Designing a nanobody against an acyl carrier protein

A phenylalanine stands near the start of a helix, between a serine and an aspartate, on our target, an acyl carrier protein from an unclassified Caballeronia. All conclusions about binding here rest on computed structures and outcomes, not measurements.

Target: MLAAKLMDLLKSVRPESDFSRSEDFLEDGLLDSFDMLTLVSTIDDEFDISIDGLDIVPDHFRNVQAISLLIARYGVTQ

Starting nanobody: QVQLQESGGGLVQAGGSLRLSCAASGSTDSIIVMGWYRQAPGKEREFVAGITRRGRTDYADSVKGRFTISRDNDTVYLQMNSLKPEDTAVYYCAAMVRDPQTDGGFIRYWGQGTQVTVSS

In silico complex, binder last:
């Protein structure tokens, strides 16, 4: 459920990208820093959290698992 | 509908400073991220700096410590210090805007660009 919701958010930010076939969104060019900031703002709104600026680094956004682990630190599970 | 207008570009000597401005108008309440890209002749457009409505920022590695992005309502600024000839480019303001016509969709807007030329 969480992974599917995160995939939907990614597609809303970059509808032209196929995230399902990538193991590293940043190395594969599917996201840039502007997209990361967009995703952060969207996640904050969707889950009613406030991701710390120090957590806005590429390693946390390379794949759905990384994003899931990040937001789990803010109490978002499942 | 969002319109973006850049200003503040120009010619400056290496080591100098410039401050770019980008004023947004129209449906600006729906803007969630604003920022700057740049494009040098013969190169692809590249991210420079961005800022969210909550004030979170990110910078390209090549400009960290030299450039500072800030936001005052619907105007975004890029303070560029310690400029290098490699910073010569057309700088474009960008905004990511929530699309009220779609559930969860976004529209990306671009300014017309402002030239920055750094002479050595």
């Amino acid at each position: 459920m969480l992974a599917a919701k995160l995939m939907d958010l990614l597609k809303s930010v970059r509808p032209e990208s196929d995230f399902s076939r990538s193991e590293d969104f940043l190395e594969d060019g599917l996201l840039d820093s502007f997209d990361m900031l967009t995703l952060v703002s969207t996640i904050d709104d969707e889950f009613d959290i406030s991701i710390d600026g120090l957590d806005i680094v590429p390693d946390h956004f390379r794949n759905v698992q990384a994003i899931s682990l990040l937001i789990a630190r803010y109490g978002v599970t499942q | 509908q969002v319109q973006l207008q850049e200003s503040g570009g120009g010619l400056v000597q290496a080591g100098g400073s410039l401050r770019l401005s980008c004023a947004a108008s129209g449906s600006t309440d729906s803007i969630i991220v604003m920022g700057w890209y740049r494009q040098a002749p013969g190169k692809e457009r590249e991210f420079v700096a961005g800022i969210t409505r909550r004030g979170r920022t990110d910078y390209a590695d090549s400009v960290k410590g030299r450039f500072t992005i800030s936001r005052d309502n619907d105007t975004v600024y890029l303070q560029m210090n310690s400029l290098k000839p490699e910073d010569t480019a057309v700088y474009y303001c960008a905004a990511m805007v929530r699309d009220p016509q779609t559930d969860g969709g976004f529209i990306r807007y671009w300014g017309q660009g402002t030239q920055v030329t750094v002479s050595s």

Numbering runs sequentially along each chain, without an antibody scheme. That phenylalanine is Phe34, cradled by the binder's Val33, Tyr37, Phe47, Ala94 and Met96. Each candidate mutates the incumbent, the best design so far. Mutations are always in the binder, and the residues they touch are the target's.

The binder's Ile32 packs on Thr38, while Arg54 and Arg98 form salt bridges with Asp45, and Arg54 also with Asp44. Do I32W, R54H and R98F raise, lower or preserve binding?

Prediction: They lower it sharply. Trp32 reaches Ser41, Thr42 and Asp45, but His54 and Phe98 find no steady partner. Removing two positive charges beside an acidic patch probably hurts.

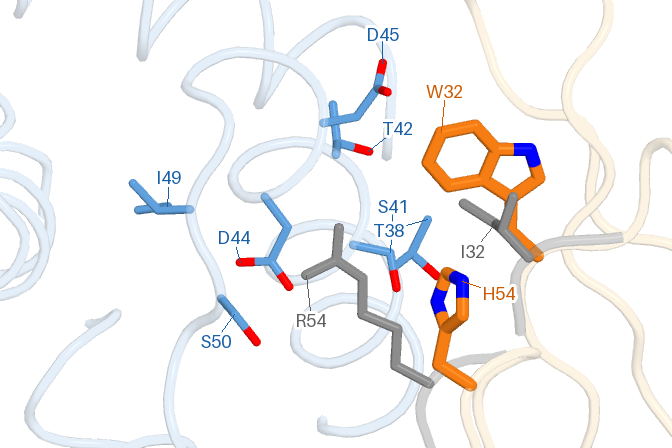
I32W and R54H near the target's Thr38, Asp44 and Asp45, with old side chains gray, new ones orange and target residues blue. The close-ups each come from a single predicted structure, whose polar contacts are dashed; the text goes by what most predictions agree on, which may be fewer bonds.

Ile32 rests on Thr38, and the binder's Asp58 hydrogen-bonds to Ser33 and touches Leu37. Is a candidate with I32F and D58N likely to gain or lose affinity?

Prediction: Likely to lose it. Phe32 shifts to Ser41, and Asn58 keeps only Leu37, perhaps giving up a hydrogen bond for too little in return.

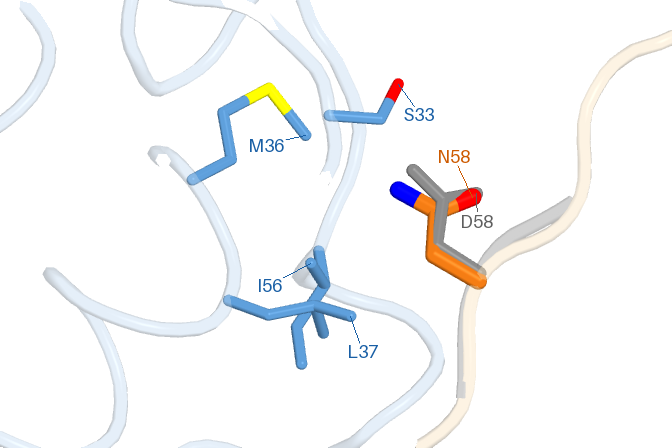
D58N near the target's Ser33 and Leu37.

Asp99 and Pro100, in the binder's CDR3 loop, have no steady target contact. Does binding survive D99E and P100R intact?

Prediction: Yes, and it improves, making this the incumbent. Neither new residue holds a contact, though the binder's Phe106 gains Leu9 and Arg98 releases Asp45. The contacts do not clearly explain the gain.

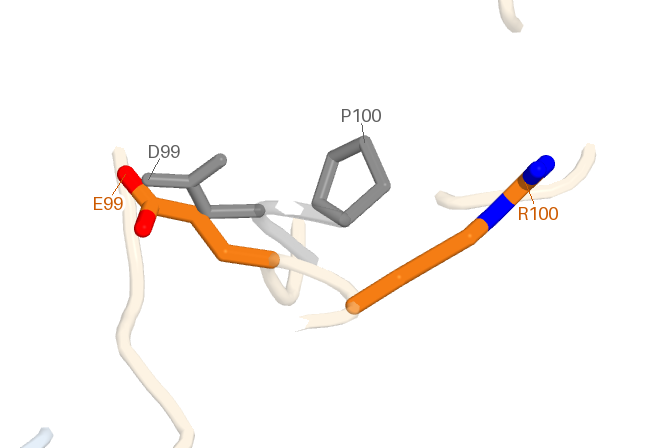
D99E and P100R, with no target residue close enough to draw.

The binder's Thr57 grazes Leu37, Asp58 bonds to Ser33, and Gly104 lies at Ser12. How would affinity compare with T57I, D58L and G104F?

Prediction: Higher, and all three carry forward. Ile57 has no steady contact, but Leu58 packs on Ser33, Met36, Leu37 and Ile56. Phe104 settles among Lys5, Asp8, Leu9, Thr42 and Glu46, its backbone bonded to Ser12. Burying more nonpolar surface at both sites probably helps.

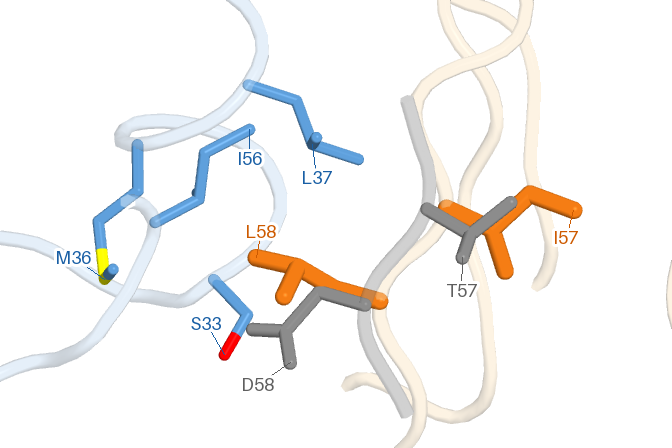
D58L and T57I near the target's Met36, Leu37 and Ile56.

The binder's Val33 covers Phe34, Leu37 and Thr38, while Phe104 and Phe106 share Leu9 and Thr42. Do V33G, F104I and F106S raise, lower or preserve binding?

Prediction: They lower it greatly. Gly33 only brushes the target, Ile104 disengages, and Ser106 just hydrogen-bonds to Ser12. Lost packing is the likely cause.

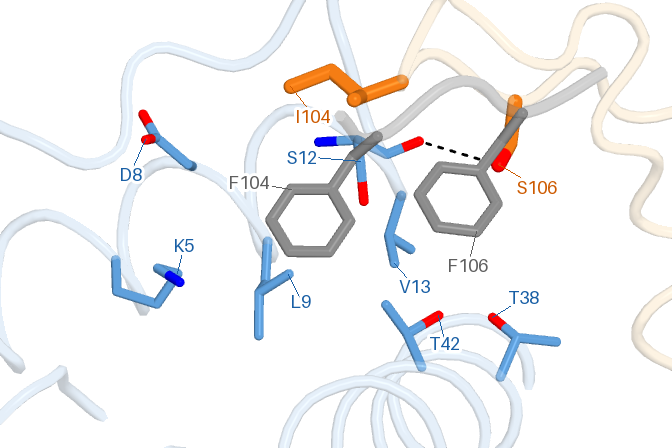
F106S and F104I near the target's Leu9, Ser12 and Val13.

The binder's Ala94 and Arg108 touch Phe34, Arg108 also pairs with Asp35, and Phe104 lies against Leu9. Would A94Y, F104R and R108F gain or lose affinity?

Prediction: A large loss, with no reliable pose to inspect. Tyrosine may crowd Phe34, and arginine may suit the Leu9 surface poorly.

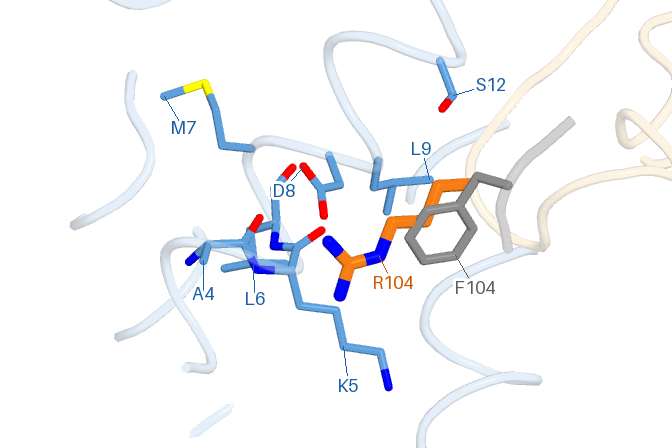
F104R, laid onto the incumbent's pose, near the target's Lys5, Asp8 and Leu9.

Val33 sits against Phe34, Arg54 pairs with Asp44 and Asp45, and the binder's Arg56 touches Ile56 and bonds to Ile51's backbone. Does binding survive V33L, R54L and R56T?

Prediction: No, it weakens severely. Leu33 keeps valine's partners, but Leu54 disengages and Thr56 hardly reaches the target, which points to the missing arginines.

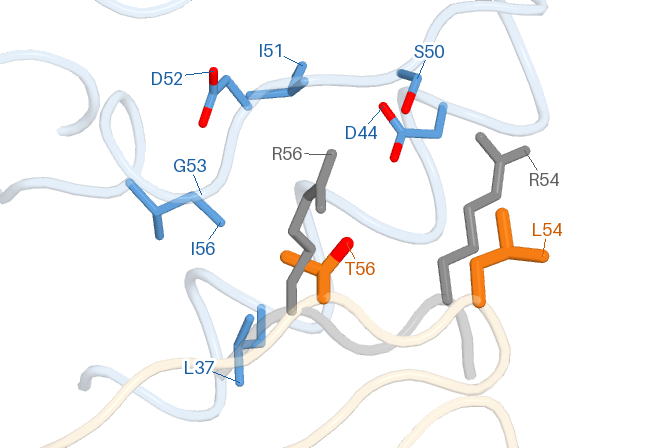
R56T and R54L near the target's Asp44, Ile51 and Ile56.

Leu58 lies against Met36 and Leu37, and both CDR3 phenylalanines against Leu9. How would affinity compare with L58A, F104S and F106L?

Prediction: Lower. Ala58 retains only Leu37, Ser104 skims Ser12, and Leu106 holds just Ser12 and Val13. The smaller side chains apparently leave nonpolar surface uncovered.

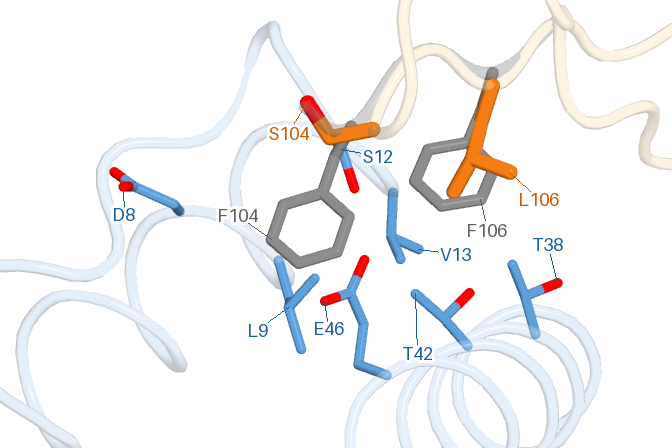
F106L and F104S near the target's Leu9, Val13 and Thr42.

Val33 and Leu58 flank Leu37, and Arg56 bonds to Ile51. Do V33N, R56Y and L58N raise, lower or preserve binding?

Prediction: They lower it steeply. Asn33 hydrogen-bonds to Thr38 and Phe34's backbone, and Tyr56 to Asp44 and Ile51, but Asn58 touches only Leu37. New hydrogen bonds seem not to repay the lost packing and charge.

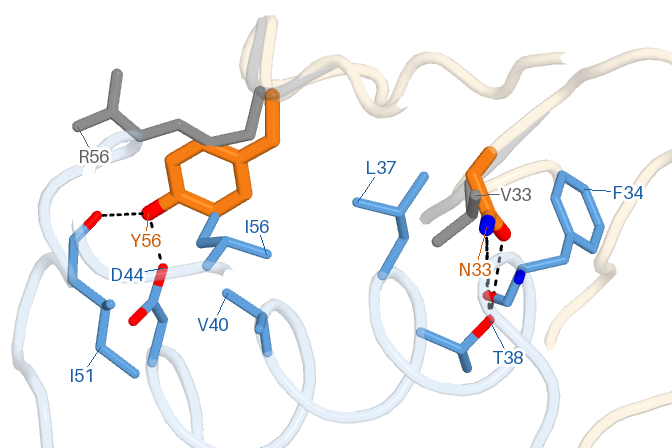
R56Y and V33N near the target's Phe34, Thr38 and Asp44.

The binder's Thr52 rests on Leu37, and Ala94 on Phe34. Would T52I and A94T gain or lose affinity?

Prediction: Likely neither, so the incumbent stays. Thr94 keeps Phe34 and Ile52 adds Val40 and Ser41, while Arg54 loses its Asp45 bridge and Arg56 gains one to Asp44. These shifts may cancel.

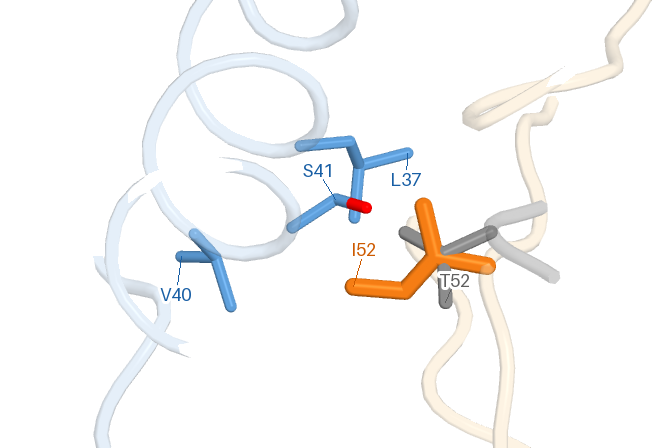
T52I near the target's Leu37, Val40 and Ser41.

Arg56 touches Ile51 and Ile56, and Arg108 pairs with Asp35, though close to the like-charged Arg14. Does binding survive R56S and R108G?

Prediction: No, it weakens greatly. Ser56 keeps the Ile51 bond, but Gly108 touches nothing steadily, and the binder's Tyr37 loses its bond to Asp32. Shedding positive charge and packing plausibly outweighs any relief from repulsion.

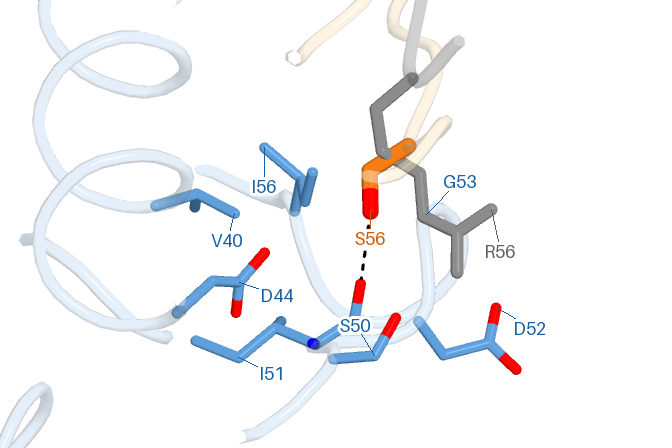
R56S near the target's Ile51 and Ile56.

The binder's Ile51 grazes Leu37, and Arg54 engages Asp44, Asp45 and Ile49's backbone. How would affinity compare with I51M and R54K?

Prediction: Roughly unchanged, and the incumbent stays. Met51 still grazes Leu37, and Lys54 only skims arginine's partners. Nearby positive charge may matter more than exact salt bridges.

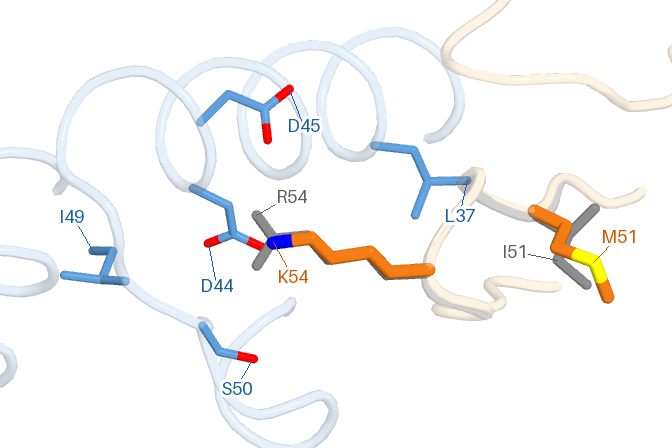
R54K and I51M near the target's Leu37, Asp44 and Asp45.

Val33 and Leu58 pack on Leu37, and Phe106 spans Leu9, Ser12, Val13, Thr38 and Thr42. Do V33T, L58H and F106W raise, lower or preserve binding?

Prediction: They lower it sharply. Thr33 bonds to Thr38 but leaves Leu37, His58 keeps Met36 and Leu37, and Trp106 holds only Ser12 and Val13. Fit seems to count for more than size.

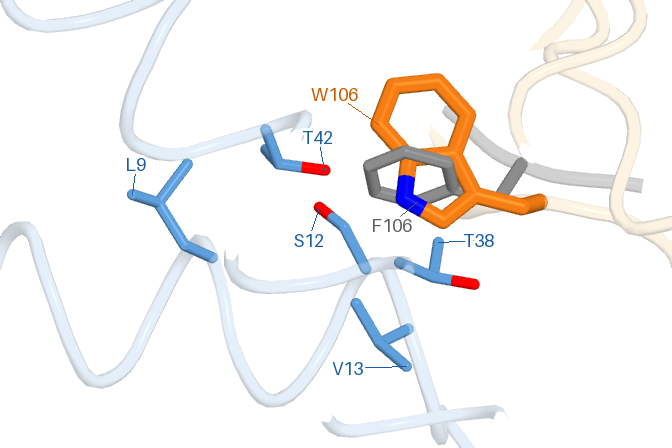
F106W near the target's Leu9, Ser12 and Val13.

Arg56 bonds to Ile51, and Phe106 lies between Val13 and Thr38. Would R56F and F106G gain or lose affinity?

Prediction: A large loss. Phe56 packs on Leu37, Gly53 and Ile56 without that bond, Gly106 scarcely meets Ser12, and Arg54 loses Asp45. The vacated ring site probably contributes.

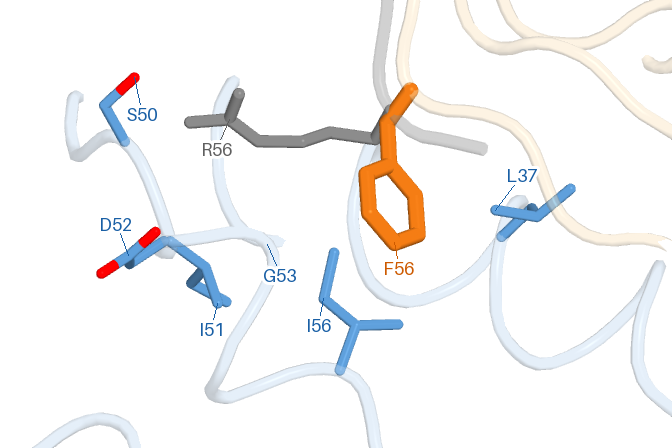
R56F near the target's Leu37, Gly53 and Ile56.

The binder's Gly35 brushes Phe34, Arg98 now pairs with Glu46, and Phe104 packs on Leu9. Does binding survive G35N, R98K and F104W?

Prediction: No, it weakens drastically, and no dependable pose emerges. Crowding at position 35 or 104 is possible, but no contacts can confirm it.

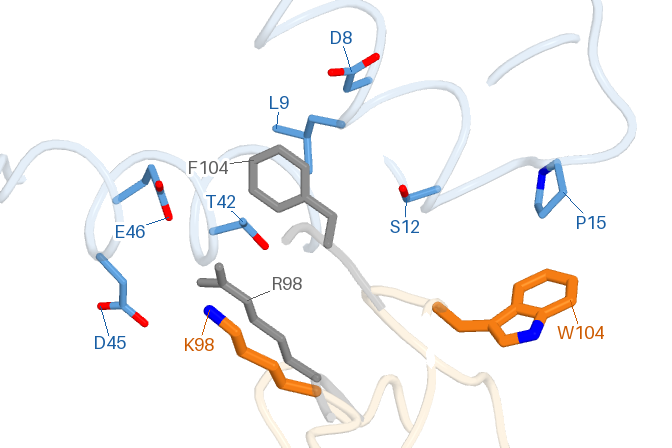
F104W and R98K, laid onto the incumbent's pose, near the target's Leu9 and Glu46.

Leu58 covers Met36 and Leu37, the binder's Met96 covers Phe34 and Thr38, and Phe104 covers Leu9. How would affinity compare with L58A, M96A and F104S?

Prediction: Far lower. Ala58 keeps only Leu37, Ala96 only Phe34, and Ser104 nothing steady. Thinning three packing sites together likely costs too much.

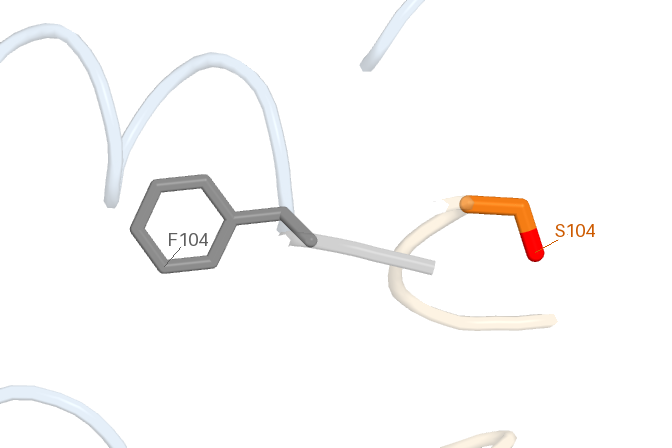
F104S, with the old binder laid onto the new pose and no target residue close enough to draw.

The best design carries T57I, D58L, D99E, P100R and G104F. It is predicted to bind far better than the start, with a confidently modelled interface.

Final nanobody: QVQLQESGGGLVQAGGSLRLSCAASGSTDSIIVMGWYRQAPGKEREFVAGITRRGRILYADSVKGRFTISRDNDTVYLQMNSLKPEDTAVYYCAAMVRERQTDFGFIRYWGQGTQVTVSS

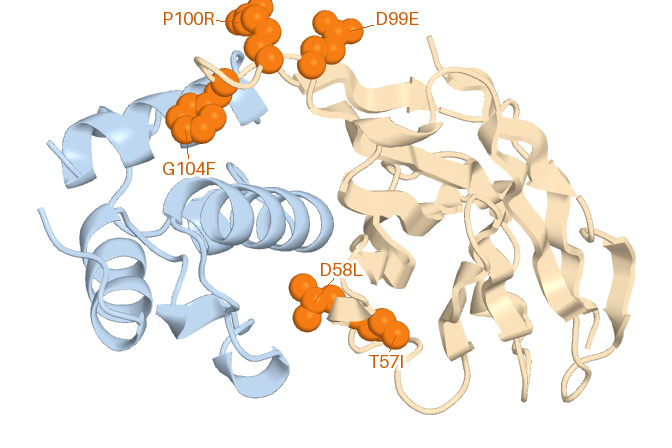
The final complex, target pale blue and binder pale orange, with mutated side chains as orange spheres.

What does this target want? The predictions favor a nonpolar cradle for its Phe34, built from the binder's Val33, Tyr37, Phe47, Met96 and a small residue at 94. They favor leucine at 58 against the target's Met36 and Leu37, and phenylalanines at 104 and 106 over its Leu9 and Thr42. Around this core they favor arginine or lysine at 54 facing the target's Asp44 and Asp45, and arginines at 56 and 108 reaching its Ile51 backbone and Asp35.

They disfavor shrinking the core side chains, making them polar, swapping the phenylalanines for tryptophan, or stripping positive charge from the rim. Because mutations always came in groups, these preferences are inferences from patterns across candidates.